# Designing a minibinder against a Runella recombinase family protein

The target was a recombinase family protein from Runella, possibly a single domain of it: MRIVGFTREISEPFEKSAIQAITDEIVIGGSGDLEKTVESLQAGDSLVIYKLFRLGNHLSIINRNVRLVIDKGIILKSLTEGIDSSTPDGKRQIELITHLALQTTEESVRSLTQGRKAAVEKGVKLGPQKGTLYKFQDIAEQVYQMYLTKQHTMEEIRTHFGIGSRGTVYKIIKLFENPPGDGG

The starting binder had this sequence: MKEEKEKELELLLKILDMLIYGFKEIFEEFKKNPDNPKARKEAKKNMKFLIKEMIRALKKIKEVIEEE

In silico complex, binder last:
């Protein structure tokens, strides 16, 4: 089982030594180096960082990178927050981060498009709808949260929300995985 | 307040602290790059997004306190 540390070129005092107390394998770099590191890791491996802000500059980007790590079965440990994704407390904190990030991203997408319908139409078209209670705009966060549990197939998610195709579910997921900037 | 809700509030406060500290770090980087308009624009964009995220965290904290 590999344990790999990741940090940025600009780091806090003692950040590297805190990671070195856990592992000698430390990658220093940017977003591309993080992606390469995650690609090289396997389920059961660990990624150790000093703080969550080494994964991005705001919560939505941080959450996206947290999801990439955890969805691959990699254990994430973030030292200053005391997060360990293998523990119930770590999982709960990550779920809260995800919830806040999704709400912020959904609001930003709606604002950017100025379309009271735009987030739904941009990435998602419904096939036959099974009820009027589920609009893409109203359910997109819930779809993404269900996807993030990794306890459900795309077909299970599709059926649960009454969505016409798995491609539509995928488009909703990609909208949240690639959050827009604030200004658009 | 139940123990579960108290734990949730503790986690939300840690998240808020994290966001505030992250904002301060980005603002320091913004100030250190007076001659790099691309970097300053990116920092400002990130700070704006962080403000929205802090507002969402505060709203969740308020919700938890009011749930009794």
């Amino acid at each position: 089982m590999r344990i790999v540390g990741f940090t940025r070129e600009i780091s806090e005092p003692f950040e590297k030594s805190a990671i070195q107390a856990i592992t000698d394998e430390i990658v220093i770099g940017g977003s591309g180096d993080l992606e390469k590191t995650v690609e090289s890791l396997q389920a059961g491996d660990s990624l150790v960082i000093y703080k969550l802000f080494r994964l991005g500059n705001h919560l939505s980007i941080i959450n996206r990178n947290v999801r990439l790590v955890i969805d691959k079965g990699i254990i994430l440990k973030s030292l200053t927050e005391g997060i360990d994704s293998s523990t119930p407390d770590g999982k709960r904190q990550i779920e809260l981060i995800t919830h806040l990030a999704l709400q912020t991203t959904e609001e930003s997408v709606r604002s950017l498009t100025q379309g009271r319908k735009a987030a739904v139409e941009k990435g998602v078209k419904l096939g036959p709808q099974k009820g009027t209670l589920y609009k893409f705009q109203d359910i997109a966060e819930q779809v993404y949260q269900m996807y993030l549990t990794k306890q459900h197939t795309m077909e299970e998610i599709r059926t649960h929300f009454g969505i016409g195709s798995r491609g539509t579910v995928y488009k909703i997921i990609k909208l949240f995985e690639n959050p827009p900037g604030d200004g658009g | 307040m139940k123990e579960e809700k108290e734990k949730e509030l503790e986690l939300l406060l840690k998240i808020l602290d994290m966001l505030i500290y992250g904002f301060k770090e980005i603002f320091e980087e913004f100030k250190k790059n007076p001659d790099n308009p691309k970097a300053r624009k990116e920092a400002k964009k990130n700070m704006k997004f962080l403000i929205k995220e802090m507002i969402r965290a505060l709203k969740k904290i308020k919700e938890v306190i009011e749930e009794e």

Every structure and outcome here was predicted by computer, and no binding was measured.

Step 1. With E53H+R56Y, the modelled interaction got much weaker than in the starting design. Binder Glu53 had hydrogen-bonded to target His58 and the backbone of Leu59 and Ser60, while binder Arg56 had formed a salt bridge with target Glu107. The variant could not be placed reliably, so neither mutation could be singled out.

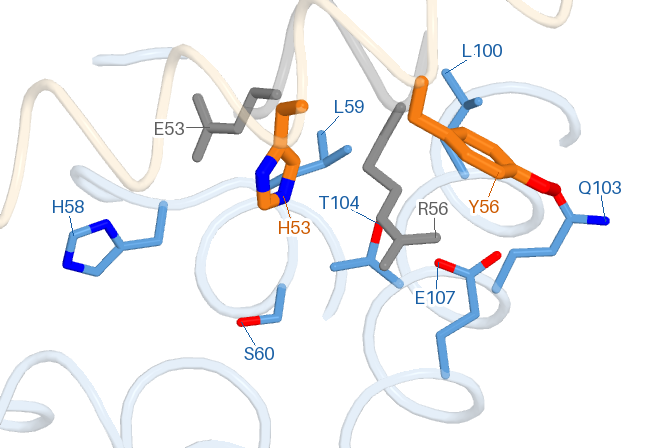
E53H+R56Y near target His58, Leu59, Ser60 and Glu107, with old side chains gray, new ones orange and target residues blue. Here and below, any dashes link polar atoms that lie close in one sampled model; the discussion ignores those that don't recur across predictions.

Step 2. F49Y+K60F was expected to be a stronger binder and became the current lead. On the binder's second helix, Lys60 had only grazed target Leu100, whereas Phe60 lay against target Leu96, His99 and Leu100. Binder Tyr49 kept only target His58 among its predecessor's partners. Covering exposed leucines with a ring plausibly helped, though the mutations came together.

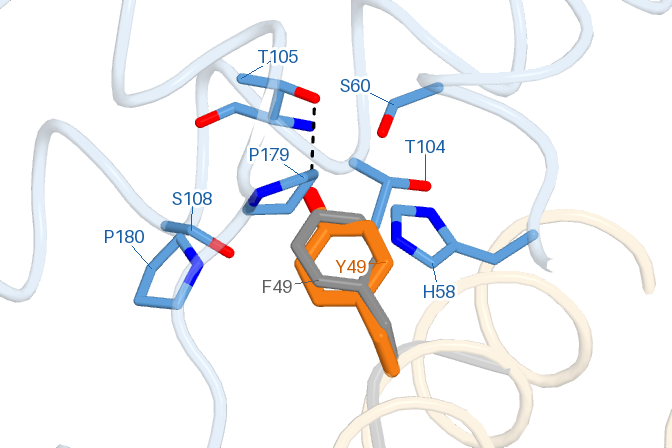
F49Y beside target His58, Ser60 and Thr104.

Step 3. L11R+E53Q made the modelled interaction much weaker, leaving no dependable pose. Leu11, on the binder's first helix, had rested against target Arg92, Gln93 and Leu96. Binder Gln53 would lack the charge that suits glutamate to backbone NH groups, but either change could have been responsible.

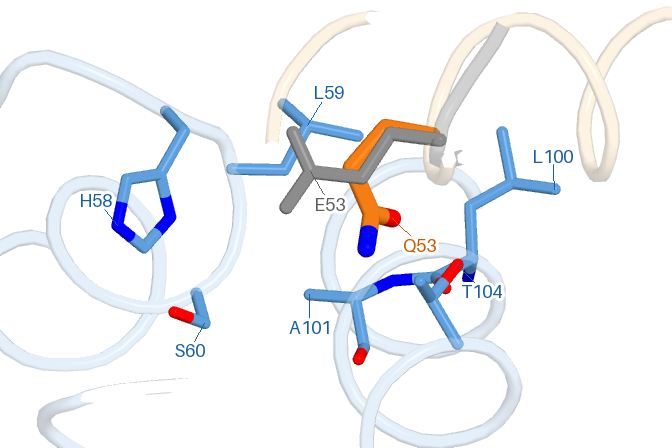
E53Q laid onto the earlier pose, near target His58, Leu59 and Ser60.

Step 4. A much weaker binder was expected from A57V+E68L. Binder Val57 touched target Leu100, as alanine had, and the binder's terminal residue made no lasting contact before or after. The first helix lost contacts with target Arg92 and Gln93, so the bulkier valine may have nudged the binder aside.

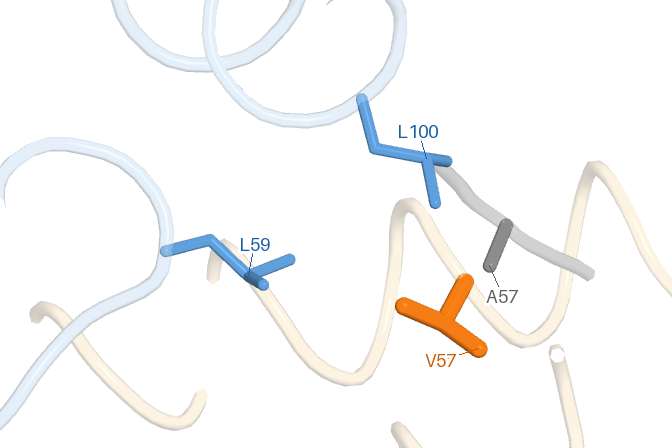
A57V with target Leu59 and Leu100.

Step 5. After E25K+E53Y, the modelled interaction got much weaker, and no convincing complex emerged. Binder Glu25 had formed salt bridges with target Lys51 and Arg54, which a lysine would probably repel despite suiting nearby target Glu12. The binder also gave up the glutamate that held the target backbone.

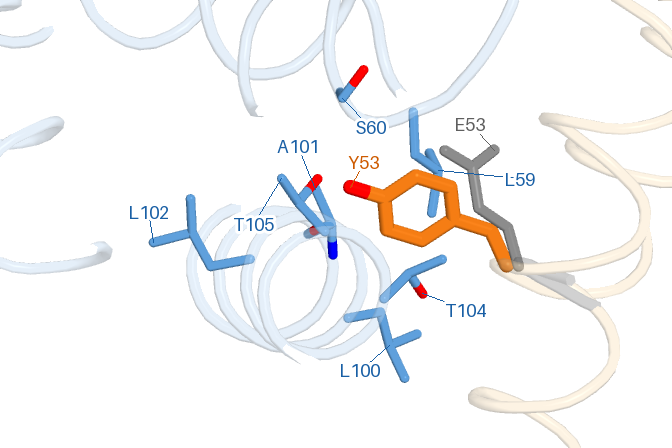
E53Y laid onto the earlier pose, near target Leu59, Ser60 and Thr104.

Step 6. L11R+K14I+Y49Q was expected to be a much stronger binder and took over as the current lead. Binder Arg11 formed a salt bridge with target Asp89, which binder Lys7 released, and its backbone hydrogen-bonded to target Gln93, although like-charged target Arg92 was close. Binder Ile14 rested against target Glu81, where lysine had only brushed Gln93. Binder Gln49 kept target His58 and added Pro179. The three shared the credit, but arginine's acceptance here pointed to E53Q as the likelier problem in step 3.

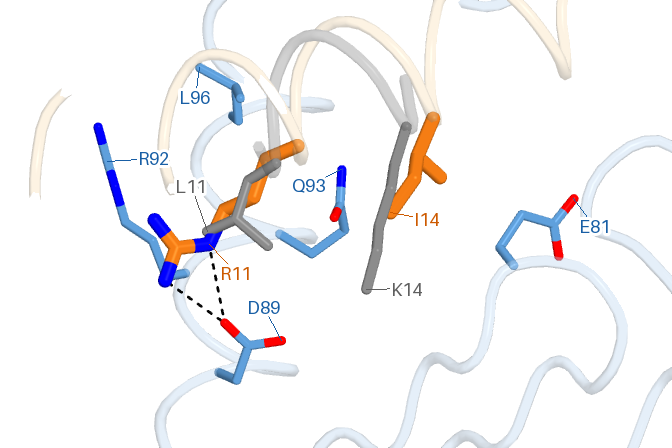
L11R+K14I with target Glu81, Asp89, Arg92, Gln93 and Leu96.

Step 7. The modelled interaction got weaker with E8D+I26Q. Binder Asp8 preserved the salt bridge to target Arg92, and binder Gln26 added a hydrogen bond to target Asn57, which isoleucine had simply touched. However, binder Glu53 lost target Thr104 and binder Phe60 lost target Leu96, perhaps outweighing the new bond.

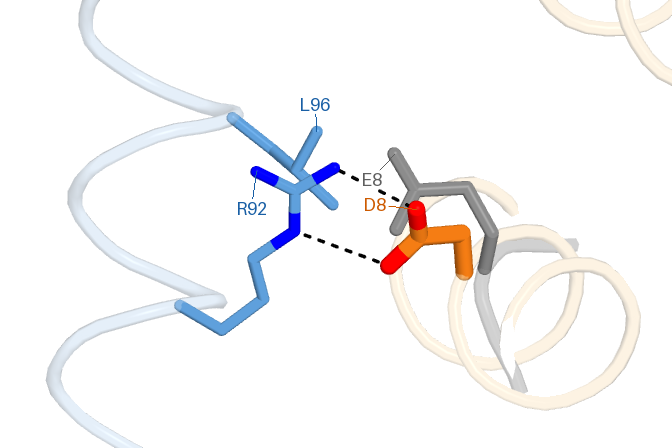
E8D near target Arg92 and Leu96.

Step 8. E53Y+R56N gave what was expected to be a much weaker binder. Binder Tyr53 bonded to the backbone of target Ser60 but lost the bond to Leu59 and the contact with His58. Binder Asn56 traded a salt bridge for hydrogen bonds to target Gln103, Thr104 and Glu107. These apparently could not replace the glutamate's fit, or the packing lost between binder Ile15 and target Leu100.

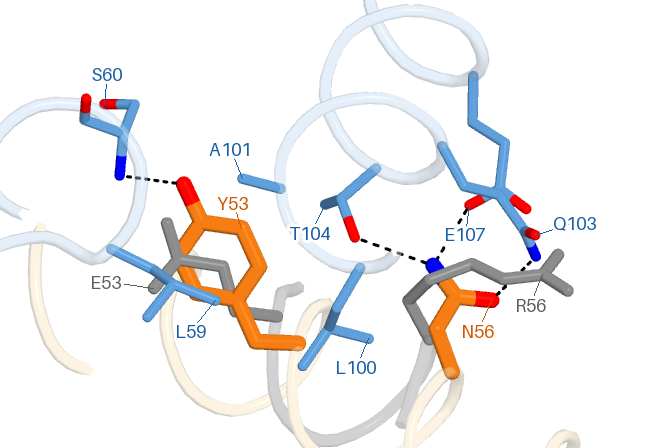
E53Y+R56N among target Leu59, Ser60, Gln103, Thr104 and Glu107.

Step 9. With L12F+I26Q+N46R, the modelled interaction got much weaker and the binder's position became uncertain. Binder Leu12 had touched target Leu96, while binder Ile26 and Asn46 had both met target Asn57. Larger side chains at positions 12 and 46 may have crowded these sites, but there was no reliable structure to check.

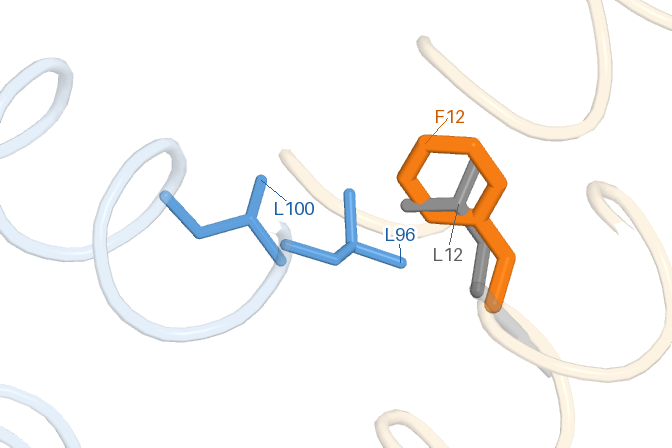
L12F near target Leu96 and Leu100.

Step 10. K52Q+A57G was also expected to be a much weaker binder. Binder Lys52 had hydrogen-bonded to the backbone of target Pro180, whereas glutamine found no regular partner. Binder Gly57, like alanine, scarcely reached target Leu100, and binder Phe60 lost that leucine. Glycine's flexibility may have loosened the second helix.

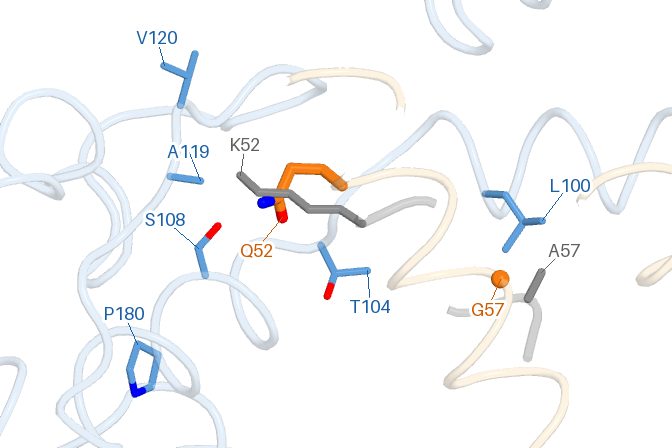
K52Q+A57G with target Leu100, Thr104 and Pro180.

Step 11. K48R+Q49Y left the modelled interaction much weaker, with no trustworthy pose. Binder Lys48 had paired with target Asp182, and binder Gln49 had touched target His58 and Pro179. Arginine kept the charge, and tyrosine had been tolerated in step 2, so the contacts offered no clear explanation.

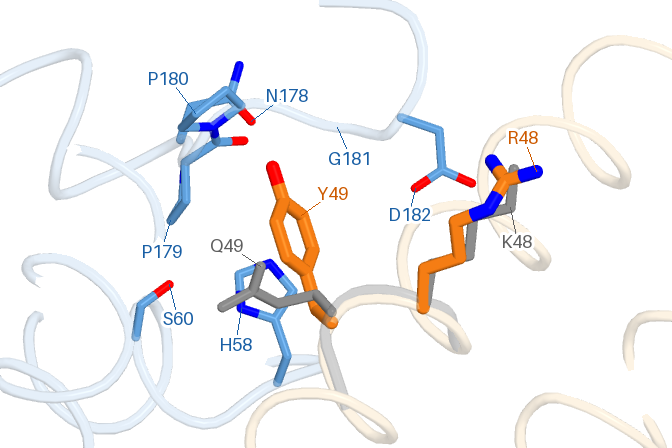
K48R+Q49Y laid onto the earlier pose, near target His58, Pro179 and Asp182.

Step 12. The K45Y+E53A variant was expected to be a much weaker binder. Binder Tyr45 found target Leu148, where lysine had only skimmed Asn178. Binder Ala53, however, hardly reached target Leu59 and Thr104 and made neither backbone hydrogen bond. Losing that anchor was the likeliest cause.

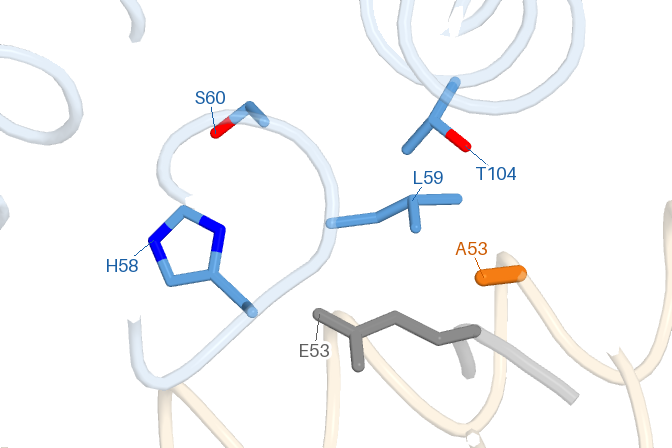
E53A with target His58, Leu59, Ser60 and Thr104.

Step 13. Under K52R+A57G, the modelled interaction got much weaker, and the complex could not be predicted with confidence. Binder Lys52's bond to target Pro180 and binder Ala57's light touch on target Leu100 were again at stake. Keeping the positive charge did not help, casting suspicion on glycine, though lysine itself might have mattered.

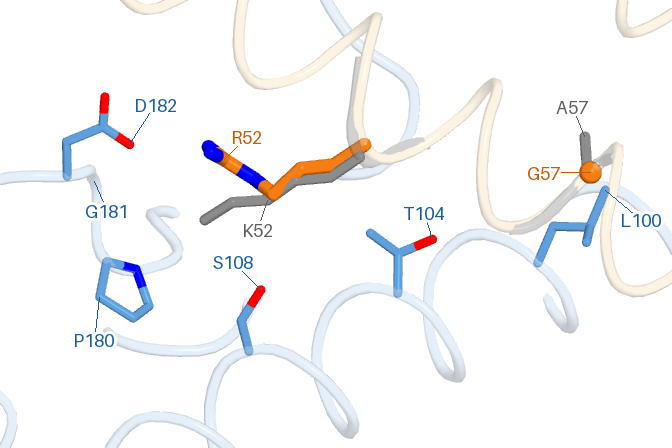
K52R+A57G laid onto the earlier pose, near target Leu100 and Pro180.

Step 14. E8Q+R56K was expected to yield a much weaker binder. Binder Gln8 touched target Leu96 in place of the salt bridge with target Arg92. Binder Lys56 only grazed target Leu100, giving up arginine's contacts with Gln103 and Glu107. Both salt bridges had gone, seemingly with little in return.

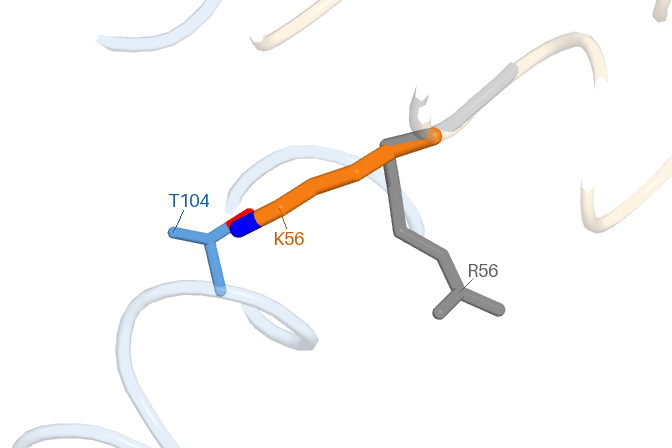
R56K near target Thr104, with the old binder laid onto the new pose.

Step 15. With L50V+R56V, the modelled interaction got stronger, and this variant became the current lead. Binder Val50 retained leucine's contacts with target Phe53 and His58. Binder Val56 gave up the salt bridge to target Glu107 but nestled against Leu100, Gln103 and Thr104, and binder Phe60 gained target Gln103. Binder Glu8's salt bridge vanished too, so neither bridge lost in step 14 was essential. Compact side chains may have seated the helix better, though neither mutation was tested alone.

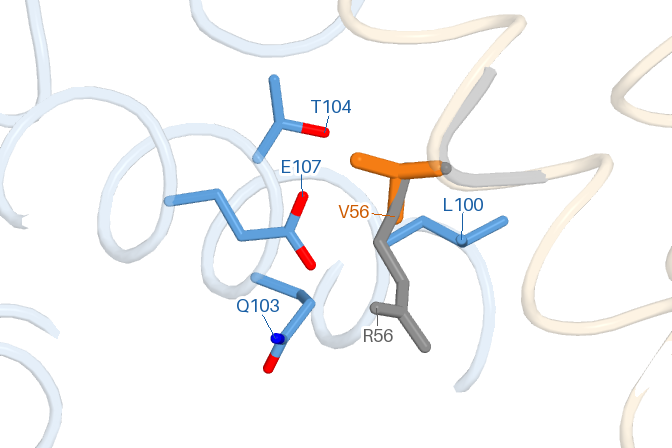
R56V against target Leu100, Gln103, Thr104 and Glu107.

Step 16. R11E+I26L+E53Q was expected to be a much weaker binder. Binder Glu11 gained a salt bridge with target Arg92 but put a negative charge beside Asp89, arginine's former partner. Binder Leu26 still touched target Asn57. Binder Gln53 kept its bond to the backbone of target Leu59 but lost the one to Ser60. The charge reversal and the loosened anchor could both have contributed.

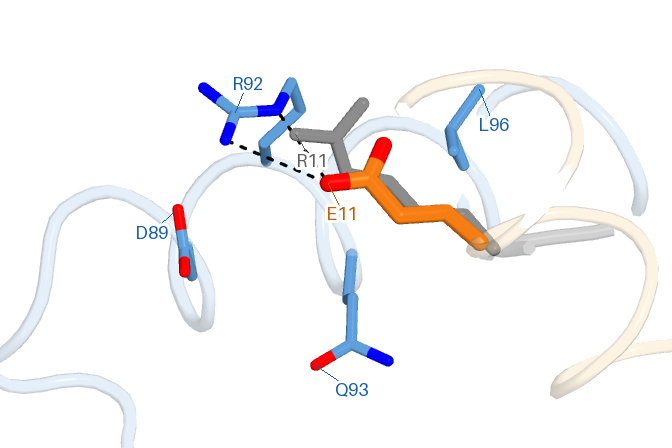
R11E with target Asp89, Arg92, Gln93 and Leu96.

The best design overall came from step 15. It carried L11R+K14I+F49Q+L50V+R56V+K60F and was expected to be a much stronger binder than the starting design.

Its sequence was: MKEEKEKELERLLIILDMLIYGFKEIFEEFKKNPDNPKARKEAKKNMKQVIKEMIVALKFIKEVIEEE

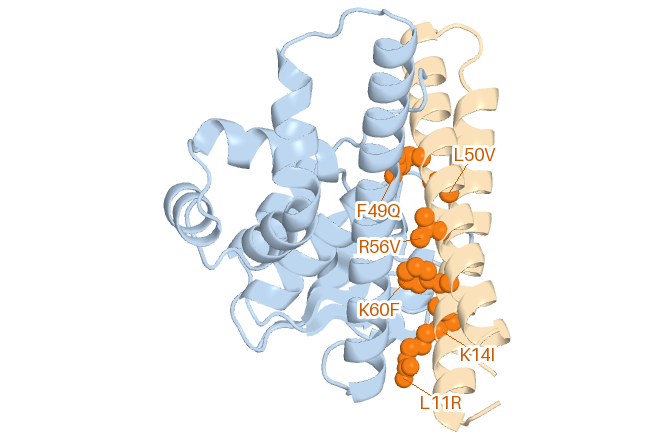
The final complex, with the target pale blue, the binder pale orange and side chains that differ from the start as orange spheres.

The predictions favored a hydrophobic binder face with a few well-placed charges. Binder Leu12, Ile15, Met18 and Leu19 covered target Leu52, Phe53, Leu96, Ile97 and Leu100, with Ile14 alongside. On the second helix, the preferred combination was compact valines at 50 and 56, alanine at 57 and an aromatic ring at 60, the last three gathered around target Leu100. Binder Gln49 lay against target His58, and binder Ile26 and Asn46 against target Asn57.

Among the charges, the clearest preference was for binder Glu53, holding the backbone of target Leu59 and Ser60. Every variant with histidine, glutamine, tyrosine or alanine there was expected to bind much more weakly, although each carried other mutations. The favored design also paired binder Arg11 with target Asp89, binder Glu25 with target Lys51 and Arg54, and binder Lys59 with target Glu107.

With the same caveat about combined mutations, the predictions argued against reversing the binder's charges at 11 or 25, putting glycine or valine at 57, and trading hydrophobic packing for extra hydrogen bonds.